The starting design was a 68-residue minibinder against a nucleotidyltransferase family protein from Prevotellaceae. All structures and binding effects described here were computed, and none was measured.

Target sequence: MKTQTIKDLFNLLKTALWQDKQYVKNIADVDWNCLYDLAKEQCVVALIADSFIFLTPKQYDSKGSMKWACYVIKQERENRIMNVSVGKVFGLLKEMGLSPILMKGQAFAANYPFPLHRQCGDIDVYFKNHNDCYKAVAWAKKKDKTAAISDDNKRDNQHFCFTLNRNIIELHYHLCLFENRTLQKRLQRIIDEEFDNNEPCFVDIEGEQTETVPPTLSVLHQIIHISKHLLAAGIGLRQLCDLALYLDKYHSVIDKEKLNTYLNELQLVNVTESIGYILVNKLGLKADLLPFKMNKQYADFLLNEVFKGGNFGRKNVTYREGKNRLQRKILSVFYFYKRCRKYKHLMPMEAKSFFLNKISLNIKLITKHHY

Starting binder: MEEKAEKLAEEIVKNSKNLQEAQYKLREKYNKELKKRNDSKSKKLEFIYFYFLALLRIRKKYFEKKEK

Predicted structure:
């Protein structure tokens, strides 16, 4: 990975996020092929292309511009299809008397200068009421018979995954889950409190008001999402960009005192302060808009994990390369042990519980085979 | 190609209320032209690139209006 290409990526990201030409005034001799490959790994190609209005044709690679153009046009079309699916799903669920909440990707895309250029994957829907989620799952099983019999869906305790209008939709039983039971109890109290004490929050998706997570809880949830994915395998730049733009837009309605209390209760202060450093010093968020302290101590480690792992850590999950079931299990134990050690000071209780729960699951699967 | 993209962008911006409408008009023109064409792969890529250039020019014009 070229150090200069990473610098150029951040300068172009800041230009795109803030629509501010000052970040590219000194840009020269960009290796556009390396940059494209890095942006593709990080799922930020269309976002980076939003910086191109501030460049002359001589500054960007005119011969290579076709692949950027193709990617942008395809991404816009895919996101328009996803937005239609959001409207359809929410409309149907509301007709059933349910109260769906949009979370993650599409909810954050609304904060981007060009929402269709935030690369989105699944449509994530949360239900505060577990019974409502079960009703939604019953409906989804009628829409997608393959999902209804899926073993992955039967084993997953967080969500039910199905396909509608060629988009993958996740119906979440839980906003998120910690492996550590004490932290999970604290988190559930916080989730209940934030929904009980705040009015419904909405984002505009193609002219339709769509309910989403209230701001203080949304920031906490984004930090948890980033941190848990880093612990497990890795996460890409999109989630960091989402948080930077979210804080810029919602800074005045975030309860800083409550948020910092929650971060301390969940043992997320160290990872959060390192994320804060990255948001300000790499992504260009104004420091006075940050609702928590920043600290450089682990920031370079987290950034290396982001680039080393690629999108959602695909490059780090090497234990699946084992030749047989036993070898894959042994490699996974070493993998999770290494992850636990790396994250000990960032998420003490959760890192330990994550490793121990992976070991416990392997033992349960072995004892089941004696049935 | 650049000159044609600039002319298309100027025409669309002149006839549009805001950036959202301008982008919609460009997309509709792109889709209509795409349906008419039976292009080789390379000509299709050039067509896509032309509309991407027009899109960039539209966005630049609205950014310049916002700064003034």
């Amino acid at each position: 990975m070229k150090t200069q290409t990473i610098k150029d990526l951040f300068n172009l990201l800041k230009t795109a996020l803030w629509q501010d030409k000052q970040y590219v005034k000194n840009i020269a001799d960009v290796d556009w092929n390396c940059l494209y490959d890095l942006a593709k790994e990080q799922c930020v190609v269309a976002l980076i292309a939003d910086s191109f209005i501030f460049l002359t044709p001589k500054q960007y690679d005119s011969k290579g511009s076709m692949k950027w153009a193709c990617y942008v046009i395809k991404q816009e079309r895919e996101n328009r299809i996803m937005n239609v699916s959001v409207g359809k799903v929410f409309g149907l669920l509301k007709e059933m008397g349910l109260s769906p909440i949009l979370m993650k990707g599409q909810a954050f895309a609304a904060n981007y200068p060009f929402p269709l250029h935030r690369q989105c994957g699944d449509i994530d829907v949360y239900f505060k009421n577990h019974n409502d989620c079960y009703k939604a799952v019953a409906w989804a099983k009628k829409k997608d018979k393959t999902a209804a019999i899926s073993d992955d869906n039967k084993r997953d305790n967080q969500h039910f995954c199905f396909t509608l209008n060629r988009n993958i939709i996740e119906l979440h039983y839980h906003l998120c889950l910690f492996e550590n039971r004490t932290l999970q109890k604290r988190l559930q109290r916080i989730i209940d409190e934030e929904f009980d004490n705040n009015e419904p929050c909405f984002v505009d998706i193609e002219g339709e008001q769509t309910e989403t997570v209230p701001p203080t809880l949304s920031v906490l949830h984004q930090i948890i999402h980033i941190s848990k994915h880093l612990l497990a395998a890795g996460i890409g730049l999109r989630q960091l960009c989402d948080l930077a733009l979210y804080l810029d837009k919602y800074h005045s309605v975030i309860d800083k005192e409550k948020l910092n209390t929650y971060l301390n209760e969940l043992q997320l202060v160290n990872v959060t302060e390192s994320i804060g450093y990255i948001l300000v010093n790499k992504l260009g968020l104004k420091a006075d808009l940050l609702p928590f302290k920043m600290n450089k101590q682990y920031a370079d480690f987290l950034l290396n994990e982001v680039f080393k792992g690629g999108n959602f850590g695909r490059k780090n999950v090497t234990y699946r390369e084992g030749k047989n079931r036993l070898q894959r299990k042994i490699l996974s134990v070493f993998y999770f042990y290494k992850r636990c050690r790396k994250y000990k000071h960032l998420m003490p209780m959760e890192a330990k519980s994550f490793f121990l729960n992976k070991i416990s699951l392997n033992i349960k699967l072995i004892t089941k085979h004696h049935y | 190609m650049e000159e044609k993209a600039e002319k298309l962008a100027e025409e669309i911006v002149k006839n549009s209320k805001n950036l959202q409408e301008a982008q919609y008009k460009l997309r509709e023109k792109y889709n209509k032209e795409l349906k008419k064409r039976n292009d080789s792969k390379s000509k299709k890529l050039e067509f896509i690139y032309f509309y991407f250039l027009a899109l960039l020019r539209i966005r630049k014009k609205y950014f310049e209006k916002k700064e003034k």

The binder lay against a mostly helical surface. Along its third helix, I48, Y49 and F52 covered a largely nonpolar stretch including target M66, A69, V72 and I73, while L56, K60 and F63 gathered around target I53. Binder R59 formed salt bridges with target D50 and E76. From the second helix, Y30 touched target I73 and R27 lay against the like-charged target R80.

The first variant combined E46→L, F63→Y and E67→Q, and predicted binding improved. Binder L46 brushed target M66, a nonpolar neighbor the glutamate had not engaged. Y63 kept the aromatic packing on target I53 and F54, and position 67 stayed clear of the target. These small differences did not clearly explain the gain. This became the reference, the best design so far and the base for further changes.

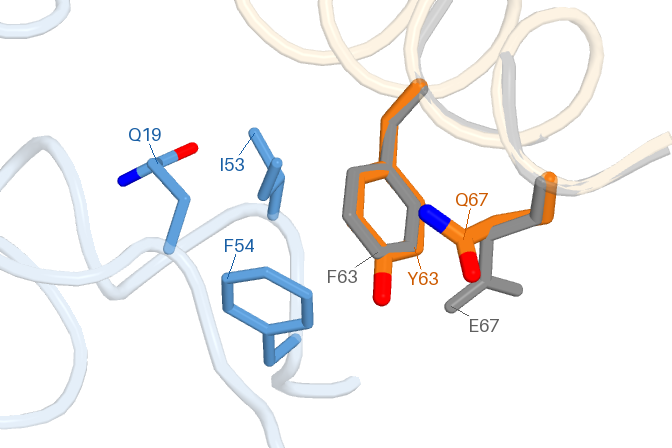
F63→Y and E67→Q with target Q19, I53 and F54, showing old side chains in gray, new ones in orange and target residues in blue. Dashes in these pictures mark polar contacts in a single prediction; a bond that most other predictions lack is treated as absent in the text.

With I48→Q, F52→M and R59→E, predicted affinity fell sharply. The variant had no reliable placement on the target. Binder I48 and F52 had covered nonpolar surface around target A69, and R59 had paired with target D50 and E76. A glutamate facing those acids would probably be repelled, though the altered packing could also have been responsible.

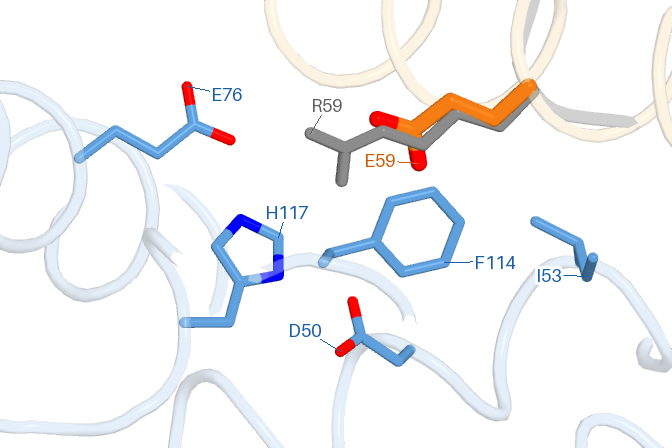
R59→E laid onto the earlier pose, with target D50, E76 and F114.

Pairing R27→G with K44→M greatly reduced predicted binding. Glycine removed the like-charge encounter with target R80 but also the packing against it, and formed nothing in return. Position 44 made no lasting contact before or after. Elsewhere, binder K60 replaced Y63 against target I53. The contacts did not readily explain so large a loss.

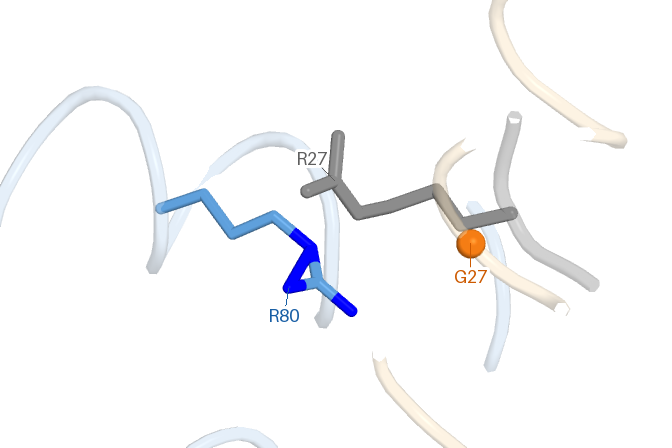
R27→G beside target R80.

Next came Y30→E, L55→Q, K60→N and Y63→K, and predicted affinity dropped steeply. No dependable pose emerged. Binder Y30 had rested on target I73, and Y63 on target I53 and F54, while L55 and K60 had made only light contact. Replacing aromatic rings with charged groups plausibly suited those greasy surfaces poorly.

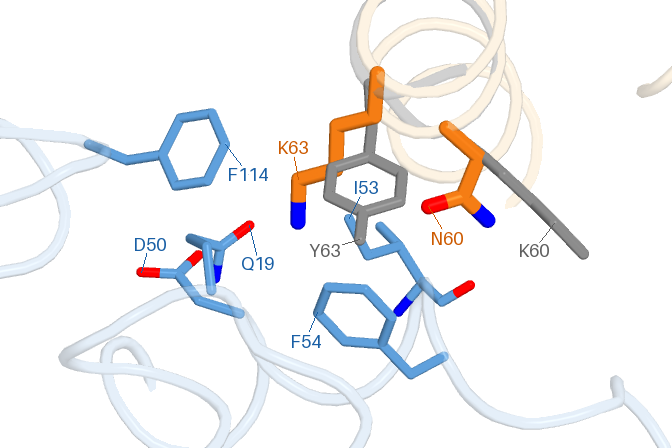
Y63→K and K60→N laid onto the earlier pose, with target I53 and F54.

For L46→F, K60→W and Y63→L, predicted binding was much reduced. The binder's position became uncertain. Its L46 and K60 had only grazed target M66 and I53, so the large rings may have lacked room, while leucine gave up the aromatic face presented to target F54.

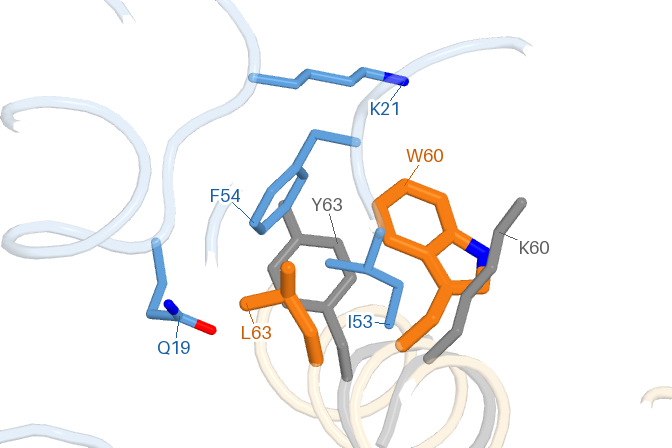
Y63→L and K60→W near target I53 and F54.

R27→M together with F52→L brought a large fall in predicted affinity. Although methionine removed a positive charge beside target R80, no convincing complex formed. Binder F52 had spanned target F52, A69 and V72, and the smaller leucine may have left that patch underfilled.

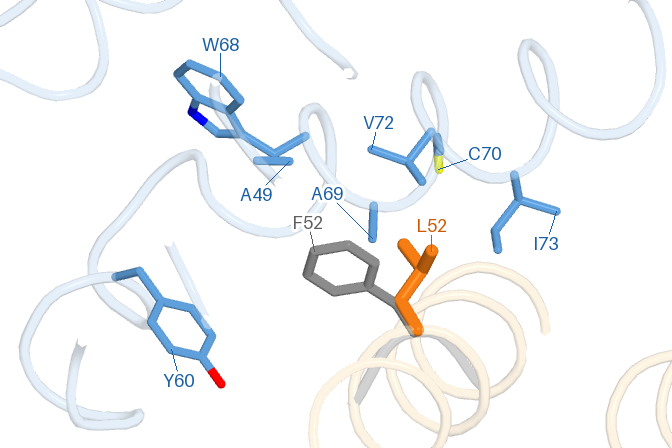
F52→L laid onto the earlier pose, with target A69, V72 and I73.

Predicted binding was reduced by L19→A and Y49→F. Binder F49 still lay on target S65 and M66, but without the hydroxyl it lost the hydrogen bond to target D61. Alanine gave up the light touch of L19 on target F114, and binder Y30 and Y63 came away from target I73 and I53. Either change could have loosened the fit.

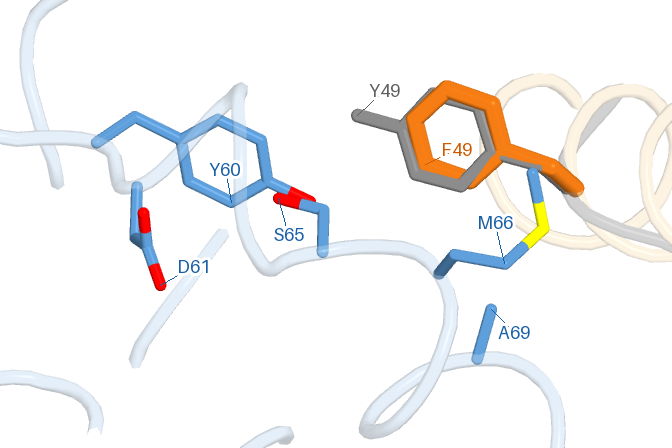
Y49→F with target D61, S65 and M66.

A variant carrying L45→I, Y49→L, F52→L and Y63→L showed far lower predicted affinity. It could not be placed with confidence. Binder L45 had shared target M66 with Y49, and the aromatic residues had covered surface from there to target F54. All the replacements were hydrophobic, which suggested that shape and reach mattered as well as greasiness.

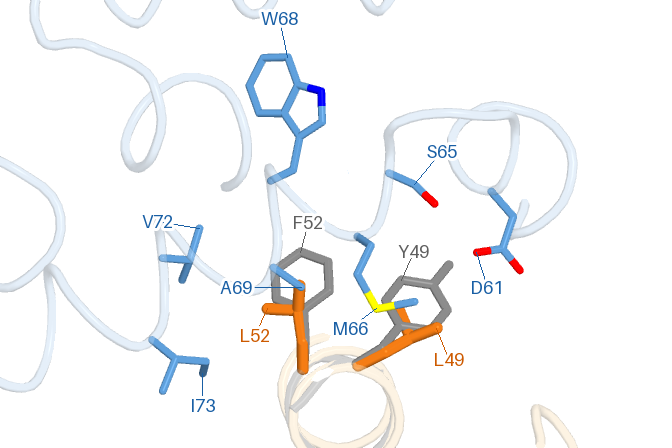
Y49→L and F52→L laid onto the earlier pose, with target M66, A69 and V72.

With L45→F, Y49→F, F52→Y and L53→F, predicted binding was again heavily reduced. The pose was unreliable. Binder Y49 lost the hydroxyl that had bonded to target D61, while position 52 gained one in nonpolar surroundings. New rings at 45 and 53, previously beside target M66 and Y60, may have added crowding.

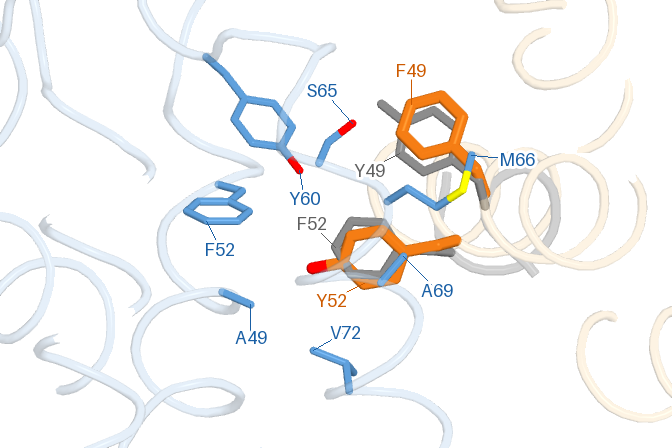
Y49→F and F52→Y near target F52, M66 and A69.

Predicted affinity fell a long way with L19→V, Y49→E, Y51→K and L56→S. No trustworthy arrangement was found. Binder L19 had scarcely reached the target and Y51 had no steady contact, so the other changes were likelier causes. E49 put an acid where tyrosine had bonded to acidic target D61, and S56 removed the bulk that had covered target F52, I53 and Y60.

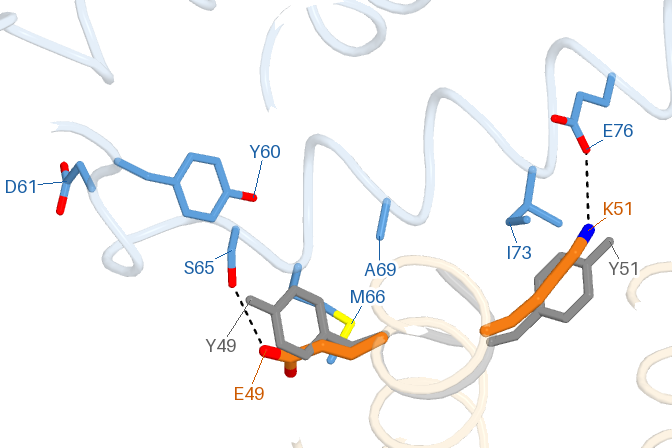
Y49→E and Y51→K near target D61, S65 and M66.

L46→F and Y63→N together reduced predicted binding. Binder F46 touched target M66 as lightly as leucine had. N63 still met target I53 and F54, though a small polar amide probably covered them less well than a ring. Binder R59 also lost its salt bridge to target D50.

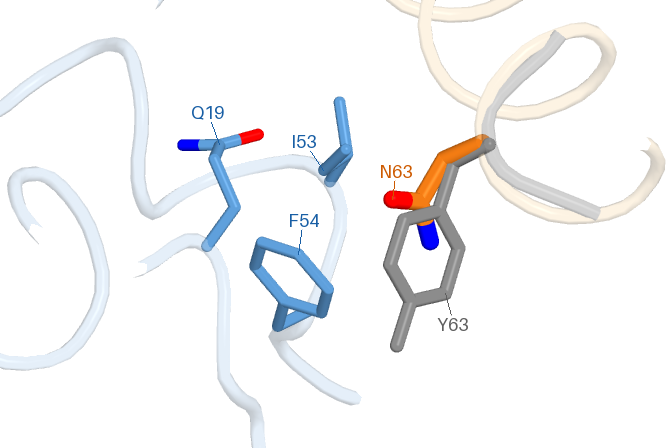
Y63→N with target I53 and F54.

The combination of Q23→N, N31→D, L45→E and R59→Q raised predicted affinity. Binder D31 formed a salt bridge with target R80, where asparagine had made no steady contact. Q59 traded arginine's salt bridges for a hydrogen bond to target D50 and packed on target I53 and F114. Binder R27 now paired with target E76. E45 kept contact with target M66 and added C70, while N23 remained lightly against target F114. Better charge matching was a plausible reason, though no change was tested alone. All four were carried into the new reference.

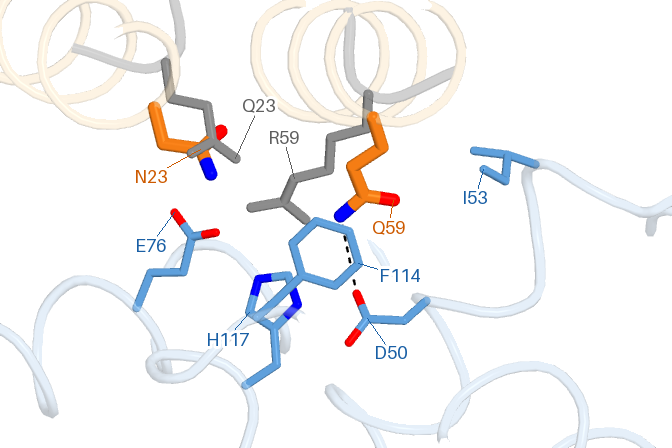
R59→Q and Q23→N with target D50, I53, E76 and F114.

On that background, R27→G and L34→R improved predicted binding. Binder position 27 gave up its salt bridge to target E76, but its backbone now hydrogen-bonded to target R80. Binder N23 bonded to E76 instead, and Y24 packed on target R80 and bonded to target N83. R34, where leucine had made no steady contact, sat near the like-charged target R77, hardly an obvious benefit.

Glycine may have let the second helix settle closer. Since the same change had been part of a much poorer variant earlier, any advantage seemed to depend on context, perhaps on D31 holding target R80. This variant became the reference.

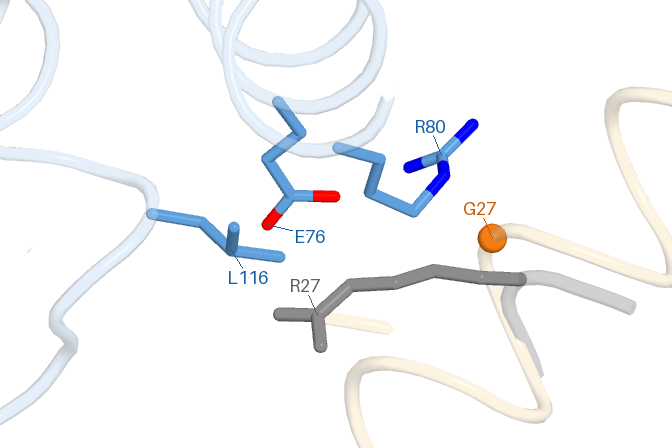
R27→G with target E76, R80 and L116.

With D31→H and L55→I, predicted affinity fell. Binder H31 offered a hydrogen bond to target R77 in place of aspartate's salt bridges to both R77 and R80. The bonds from binder N23 and Y24 to target E76 and N83 also vanished. I55 packed more firmly on target E76 and some contacts appeared along the third helix, but these apparently did not compensate.

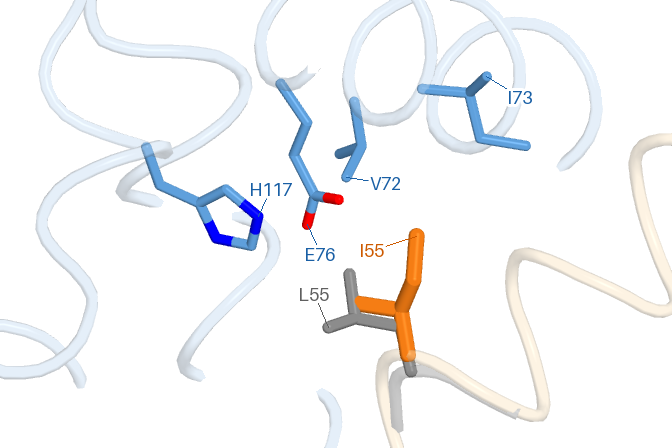
L55→I with target V72, E76 and H117.

R34→E and Q59→R reduced predicted binding considerably. The new contacts looked attractive: binder E34 turned a like-charge approach to target R77 into a salt bridge, and R59 paired with target D50 and bonded to H117. Against that, position 59 no longer packed on target I53, and binder N23 lost its bond to target E76. The contacts did not account for the size of the drop.

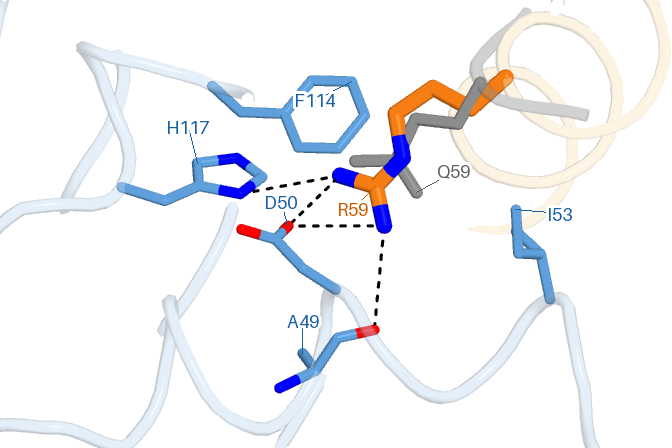
Q59→R with target D50, I53, F114 and H117.

D31→E, L55→Q and Q59→I lowered predicted affinity severely. The variant had no well-defined pose. Binder E31 kept its charge, but the longer side chain may have fitted target R77 and R80 less well. Q55 put a polar group near target V72, and I59 could not reproduce glutamine's hydrogen bond to target D50.

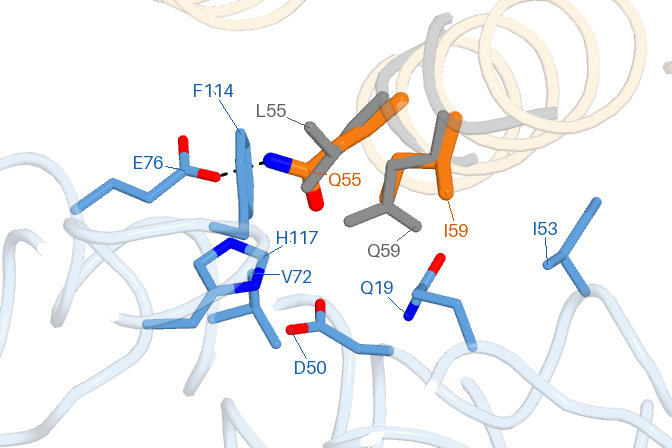
Q59→I and L55→Q laid onto the earlier pose, with target D50, I53 and V72.

The best design overall was the reference established by R27→G and L34→R, which also carried Q23→N, N31→D, L45→E, E46→L, R59→Q, F63→Y and E67→Q. Its predicted binding was far better than that of the start, and its interface was modelled with confidence.

Best design: MEEKAEKLAEEIVKNSKNLQEANYKLGEKYDKERKKRNDSKSKKELFIYFYFLALLRIQKKYYEKKQK

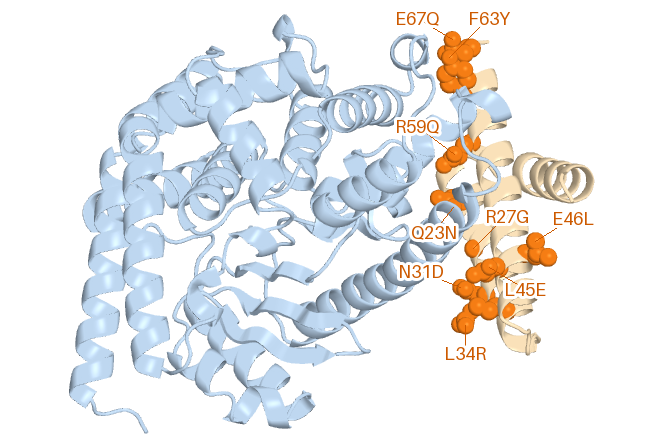
The final complex, with the target in pale blue, the binder in pale orange and side chains that differ from the start as orange spheres.

With the caution that every change came in a group, the predictions favored a nonpolar core with polar partners around it. The core used binder Y30 and I48 on target I73, Y49 on target S65 and M66, F52 on target F52, A69 and V72, L56 on target I53, and Y63 on target F54. Every variant that replaced Y49 or F52, or removed the ring at 63, had lower predicted affinity.

Around that core, the predictions favored aspartate at binder position 31 facing target R77 and R80, and neutral glutamine at 59, bonding to target D50 while packing on I53 and F114. In this setting, glycine at 27 accompanied hydrogen bonds from binder N23 and Y24 to target E76, N83 and E206. The predictions argued against shrinking the core or making it polar, adding large rings around it, placing acids near target D50 or D61, and assuming that an extra salt bridge means a better design.